User: A lysine juts from a helix of Doc (Death on curing), a toxin from Gammaproteobacteria, just where the first helix of a 70-residue minibinder ends. How do swaps in the binder affect this interface?

Target: MKVVLLPFAKEDLLEIKYYLSKESPQATKIVGQKIKKSLSLLSENPYIGTIKEDGDILEWHIPGIPYTLPYRIINNQIQVLRVFHEAQNKPSKWELNQN

Starting binder: PPEDYEDYIDEKLFYIFEGPSNPEELLEALEEVDEELEELEEDEEIDPEFFFLLRAFRRILRYYIRRLRQ

A model of the two together, with the target as the first chain:
Amino acid sequence: MKVVLLPFAKEDLLEIKYYLSKESPQATKIVGQKIKKSLSLLSENPYIGTIKEDGDILEWHIPGIPYTLPYRIINNQIQVLRVFHEAQNKPSKWELNQN
Amino acid sequence: PPEDYEDYIDEKLFYIFEGPSNPEELLEALEEVDEELEELEEDEEIDPEFFFLLRAFRRILRYYIRRLRQ
């Protein structure tokens, strides 16, 4: 199934890189590889995430790093809404409209 | 033109993510995106979806480069 990183998720990736470049520059490659591996896993197994928000959203915890992928499945696409750091306060709902 | 526009943008995004964070190399990446947009604007058979996605990606890159210059 096609995986699409929505605009906020793309912005989150660059914010993560900004943070890592100051704290642990050598980690960016490892974190990037783990994120890409999870995107490939979701592409092959769309429903492995934990069901949230009355079934409208799924969440996938990326193994080995403290990030979660909130996503939805719509029109035969996996739409990744964010790349969210698990130490931050989660919003009550994930934003779906990302113009 | 790429066959899958989202994959093309994601490849650029992860190349940047995994690469160095110095402003000069990121400005070169931004210049490449600017050049691609100029070529698309001159193409009479422009695909509006690709143009929109690439323009949105340019906006994200510009924001990130400003962050690095702080």
């Amino acid at each position: 199934m096609k995986v699409v990183l929505l605009p906020f998720a793309k912005e989150d990736l660059l914010e993560i890189k900004y943070y890592l470049s100051k704290e642990s520059p050598q980690a960016t490659k490892i974190v990037g590889q783990k994120i890409k591996k999870s995107l490939s896993l979701l592409s092959e197994n769309p429903y492995i995430g934990t069901i949230k928000e009355d079934g409208d959203i799924l969440e996938w915890h990326i193994p080995g790093i403290p990030y979660t992928l909130p996503y939805r499945i719509i029109n035969n696409q996996i739409q990744v809404l964010r790349v969210f750091h698990e130490a931050q306060n989660k919003p009550s709902k994930w934003e779906l409209n990302q113009n | 033109p790429p066959e899958d526009y989202e994959d093309y943008i994601d490849e650029k995004l992860f190349y940047i993510f995994e690469g160095p964070s110095n402003p000069e190399e990121l400005l070169e990446a931004l210049e490449e995106v600017d050049e691609e947009l100029e070529e698309l604007e001159e193409d009479e058979e422009i695909d509006p979806e690709f143009f929109f996605l690439l323009r949105a990606f340019r906006r994200i890159l510009r924001y990130y480069i400003r962050r690095l210059r702080q």

Reply: That lysine is the target's K17, and the binder's first and third helices lie against the surface around it. Every structure here, like every gain, loss or tie in binding, is computed rather than measured. Each variant is compared with its parent, the best design so far.

User: Tighter or looser binding after D7E/L13Q/F17Y?

Reply: Much looser, by prediction. In the parent, the binder's D7 forms a salt bridge with target K2, its L13 rests on target K10, L13 and L14, and its F17 nestles among target L13, I16, K17, T28, V31 and G32. The variant has no reliable pose, and the blame cannot be pinned on one swap.

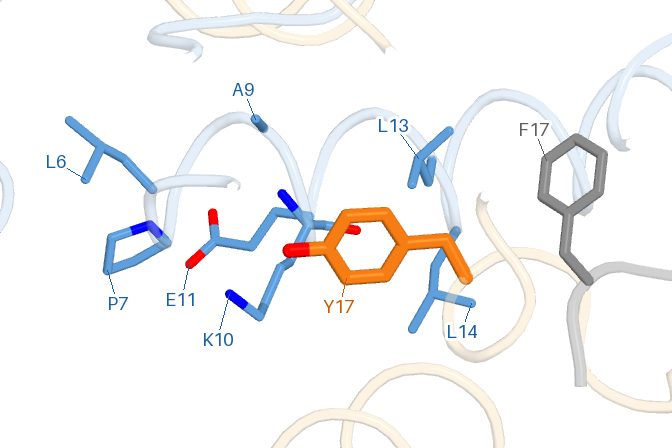
F17Y, with the variant overlaid on the parent's pose near target K10, L13 and L14; the old side chain is gray, the new one orange and the target blue. The close-ups each come from a single predicted structure, whose polar contacts are dashed; the text goes by what most predictions agree on, which may be fewer bonds.

User: How would F17H change the interaction with the target?

Reply: It would weaken it greatly in the model, which again finds no dependable pose. Histidine is smaller and more polar than phenylalanine, so it probably suits this largely nonpolar pocket poorly.

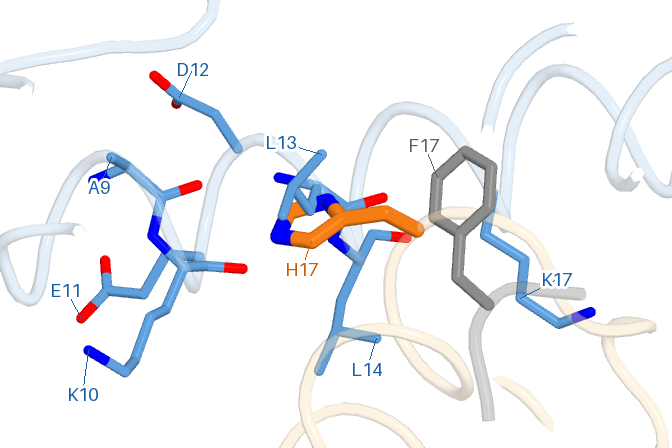
F17H, overlaid on the parent's pose near target L13, L14 and K17.

User: Explain what G19I does to binding.

Reply: It severely impairs predicted binding and leaves the pose uncertain. The binder's G19 follows its first helix and hydrogen-bonds through its backbone to target K17. Glycine can adopt angles that branched isoleucine resists, and this turn may need them.

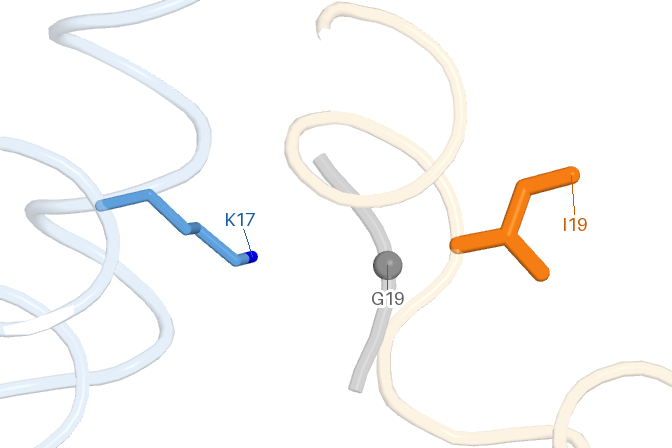
G19I beside target K17.

User: Does E6P/L61M/L68R tighten or loosen binding?

Reply: It is expected to loosen it sharply. The binder's E6 touches target V4 and pairs with target K10, whereas proline only meets target K2. In the third helix, M61 reaches target Y18 but R68 gives up leucine's contact there. The pose shifts and the salt bridges to target K2 vanish, so no single cause stands out.

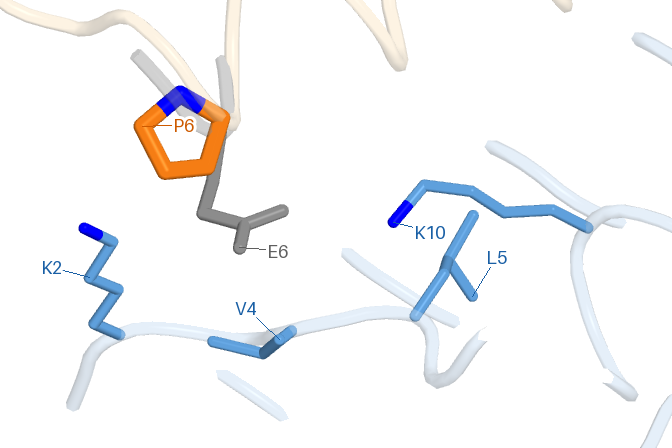
E6P near target K2, V4, L5 and K10.

User: How would D10Q/F14W/Y63K affect the interaction?

Reply: It would strengthen it, the predictions say, and this becomes the parent. Binder position 10 trades a salt bridge with target K10 for hydrogen bonds to the backbone of V3 and L5, on a target strand. The binder's W14 keeps phenylalanine's contacts with target L13, I35 and K36, leaves L5 and L39, and adds G32. Its K63 pairs with target E11, where tyrosine only grazed E15. Any of these could contribute.

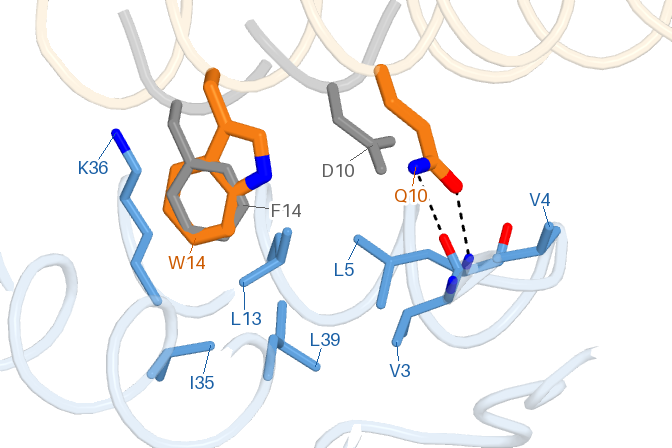
F14W and D10Q among target V3, L5, L13, I35 and K36.

User: Explain the effect of F52A.

Reply: It leaves predicted binding about unchanged, so it is not kept. Neither side chain at this third-helix position makes lasting contact with the target.

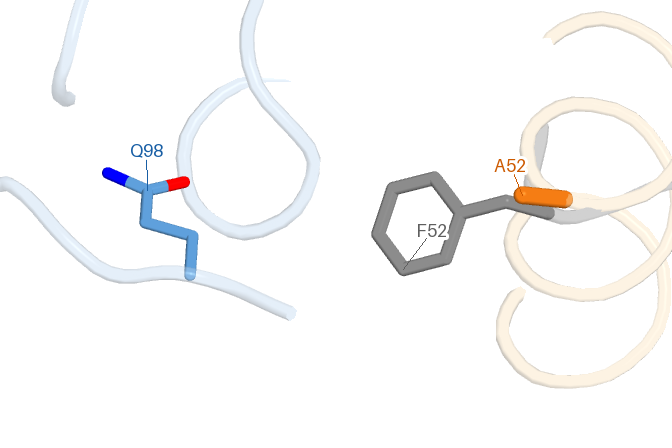
F52A with target Q98.

User: Tighter or looser after I60E?

Reply: Looser, in the model. The binder's I60 lies against target P7, K10 and E11. Glutamate puts a negative charge beside that E11, and the salt bridge from binder K63 disappears. Repulsion is a likely cause.

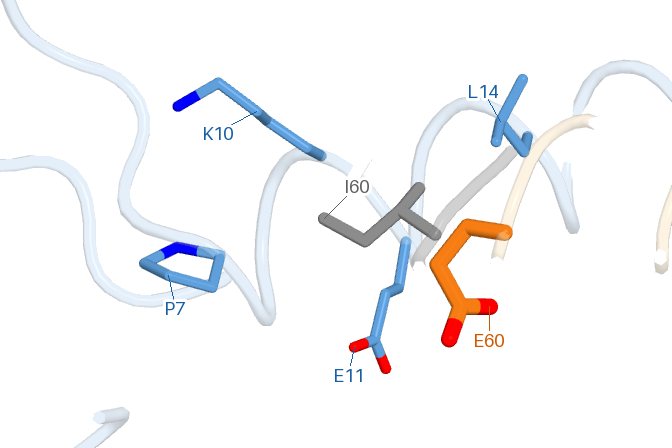
I60E near target P7, K10, E11 and L14.

User: How would P20Q/S21A/L68P change things?

Reply: It would weaken predicted binding. Binder loop positions 20 and 21 only brush the target before and after, while P68 mostly loses leucine's contact with target Y18. Proline may also disturb the end of the third helix, though its effect is not isolated.

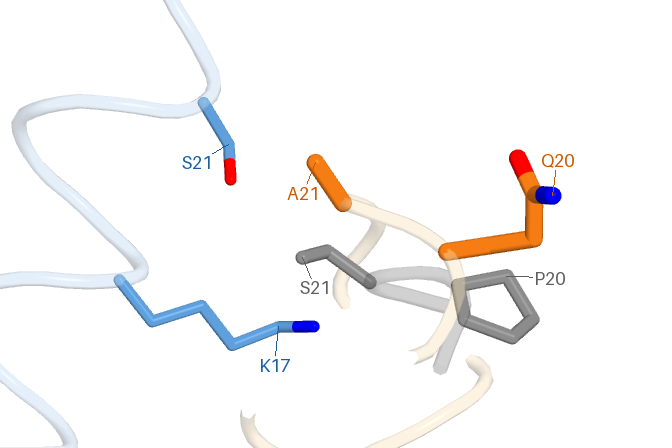
S21A and P20Q near target K17 and S21.

User: Explain what F17A does.

Reply: It badly impairs computed binding. Alanine keeps the backbone hydrogen bond to target K17 but loses the ring's packing against target L13, I16, K17, T28 and G32. Filling that pocket appears essential.

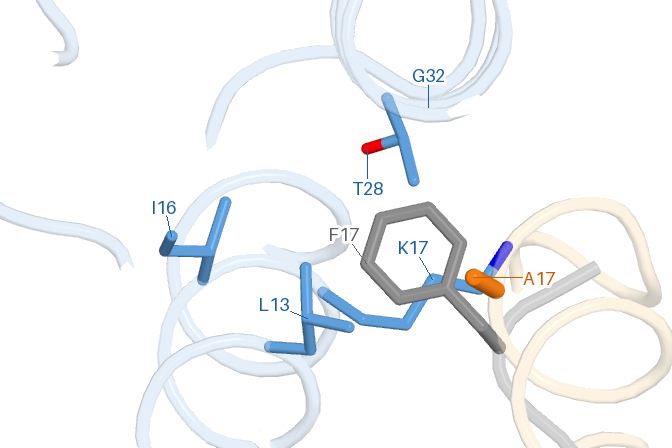
F17A among target L13, I16, K17, T28 and G32.

User: Tighter or looser with F17Y alone?

Reply: Tighter, by prediction, and it is carried forward. Tyrosine retains most of the ring's packing and adds hydrogen bonds to the backbone of target T28 and G32, presumably through its hydroxyl. The earlier loss with D7E/L13Q/F17Y may therefore reflect the companion swaps or the different parent.

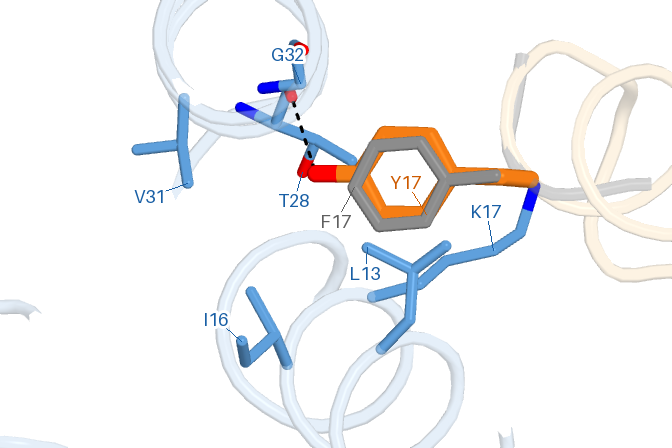
F17Y among target L13, K17, T28 and G32.

User: How would W14Q/P20D/K63R alter the interaction?

Reply: It would weaken it greatly, as modelled. The binder's W14 covers target L13, G32, I35 and K36, whereas glutamine only skims K36, and the binder's Y17 loses its hydrogen bonds to target T28 and G32. Its D20 stays peripheral, and R63 keeps the salt bridge to target E11. The missing ring is the likeliest cause, though the swaps come together.

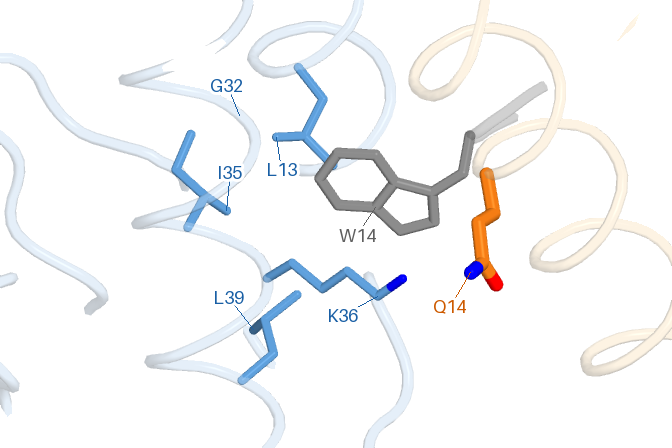
W14Q near target L13, G32, I35 and K36.

User: Explain what Y64F does to binding.

Reply: It enhances predicted binding and gives the new parent. The binder's Y64 touches target L14 and K17, while phenylalanine settles across target E11, L14, E15 and Y18. Shedding the hydroxyl may let the ring fit more snugly along this helix.

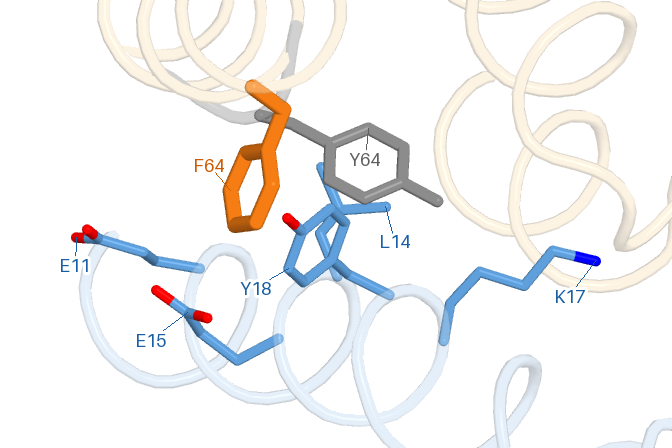
Y64F among target E11, L14, E15, K17 and Y18.

User: Tighter or looser after L26W?

Reply: Neither, really, in the predictions, so the parent stands. The binder's L26, in its second helix, leans on target K17. Tryptophan also reaches target Y18, but hydrogen bonds from binder S21 are lost, perhaps offsetting that.

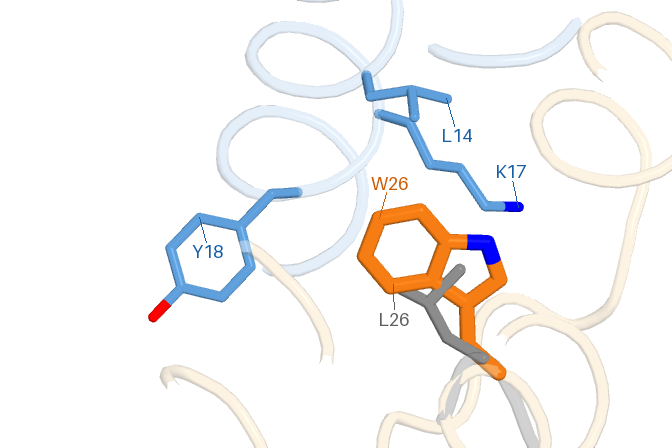
L26W near target L14, K17 and Y18.

User: How would L26Y change the interaction?

Reply: It likely wouldn't, according to the model, and leucine stays. Tyrosine touches target K17 and Y18 and hydrogen-bonds to the backbone of target L14, while binder S21 loses its bond to target K17. Extra contacts here bring no clear reward.

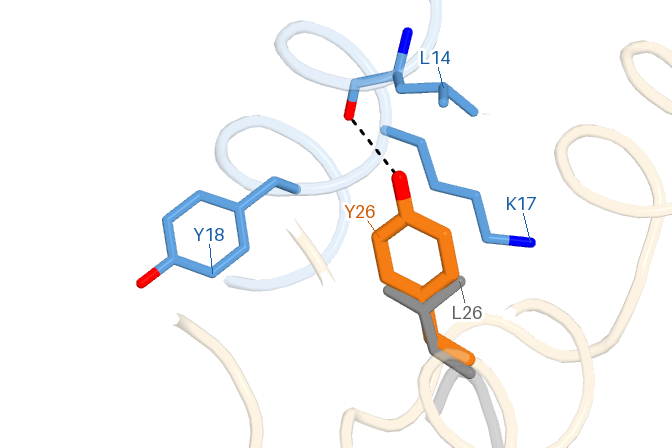
L26Y near target L14, K17 and Y18.

User: Explain the effect of S21M/L26E/R67V.

Reply: Expected binding stays about the same, and the parent remains. The binder's M21 exchanges hydrogen bonds for packing on target S21, P25 and T28, and its E26 gains a salt bridge to target K17. Its V67 loses arginine's salt bridge to target E15 but still touches target Y18. These changes may cancel, or each may matter little.

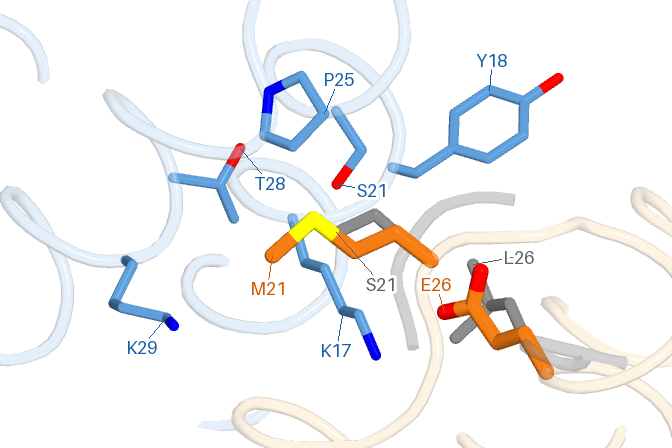
S21M and L26E near target K17, S21, P25 and T28.

User: Tighter or looser after R67L?

Reply: Neither, by prediction, so arginine stays. Leucine also keeps the contact with target Y18 while dropping the pairing with target E15, which suggests that this salt bridge is dispensable.

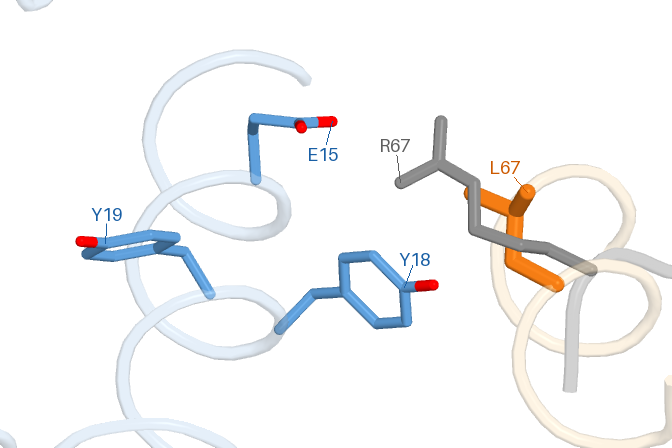
R67L near target E15, Y18 and Y19.

User: How would I60V affect the interaction?

Reply: It likely wouldn't change predicted binding, and it is not adopted. Valine no longer reaches target P7 but still touches target E11. Unlike glutamate, it brings no charge, which may be why it is tolerated.

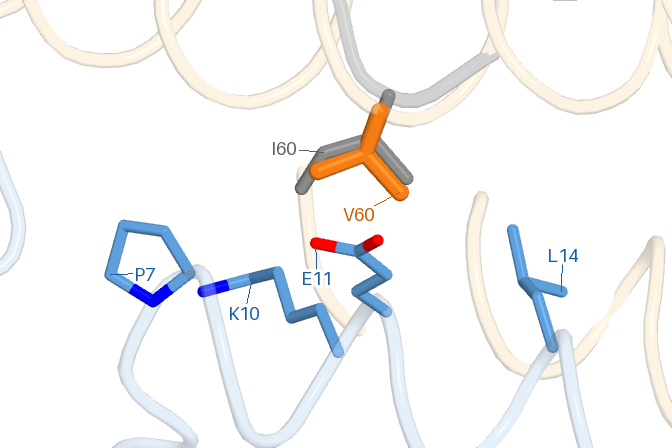
I60V near target P7, K10, E11 and L14.

User: Which design comes out best overall?

Reply: The one carrying D10Q/F14W/F17Y/Y63K/Y64F. It is predicted to bind far better than the starting binder, with a confidently modelled interface.

Final binder: PPEDYEDYIQEKLWYIYEGPSNPEELLEALEEVDEELEELEEDEEIDPEFFFLLRAFRRILRKFIRRLRQ

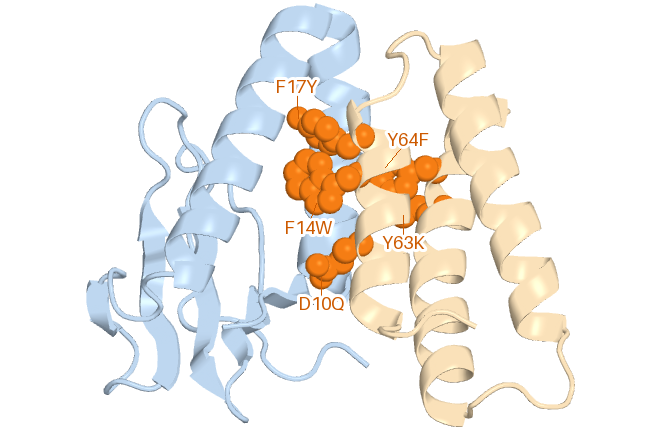
The whole final complex, with the target pale blue, the binder pale orange and the side chains that differ from the start as orange spheres.

User: What does this target want from a binder?

Reply: The predictions favor large aromatic rings on the binder's first helix. The clearest case is position 17, where tyrosine both fills the pocket by target L13 and K17 and bonds to the backbone of T28 and G32. Tryptophan at binder position 14 covers the patch around target I35, and glycine at 19 suits the turn beside target K17.

On the third helix, they favor phenylalanine at 64, against target L14 and Y18, and a nonpolar side chain at 60. The binder's Q10, along the target strand, and K63, opposite target E11, fit well, though they are supported only jointly with its W14. Binder positions 26, 52 and 67 tolerate the swaps tried.

They disfavor alanine or histidine at binder position 17, isoleucine at 19 and a negative charge at 60. Variants that put glutamine at 13 or 14, or proline at 6 or 68, also fare poorly, although other swaps accompany those.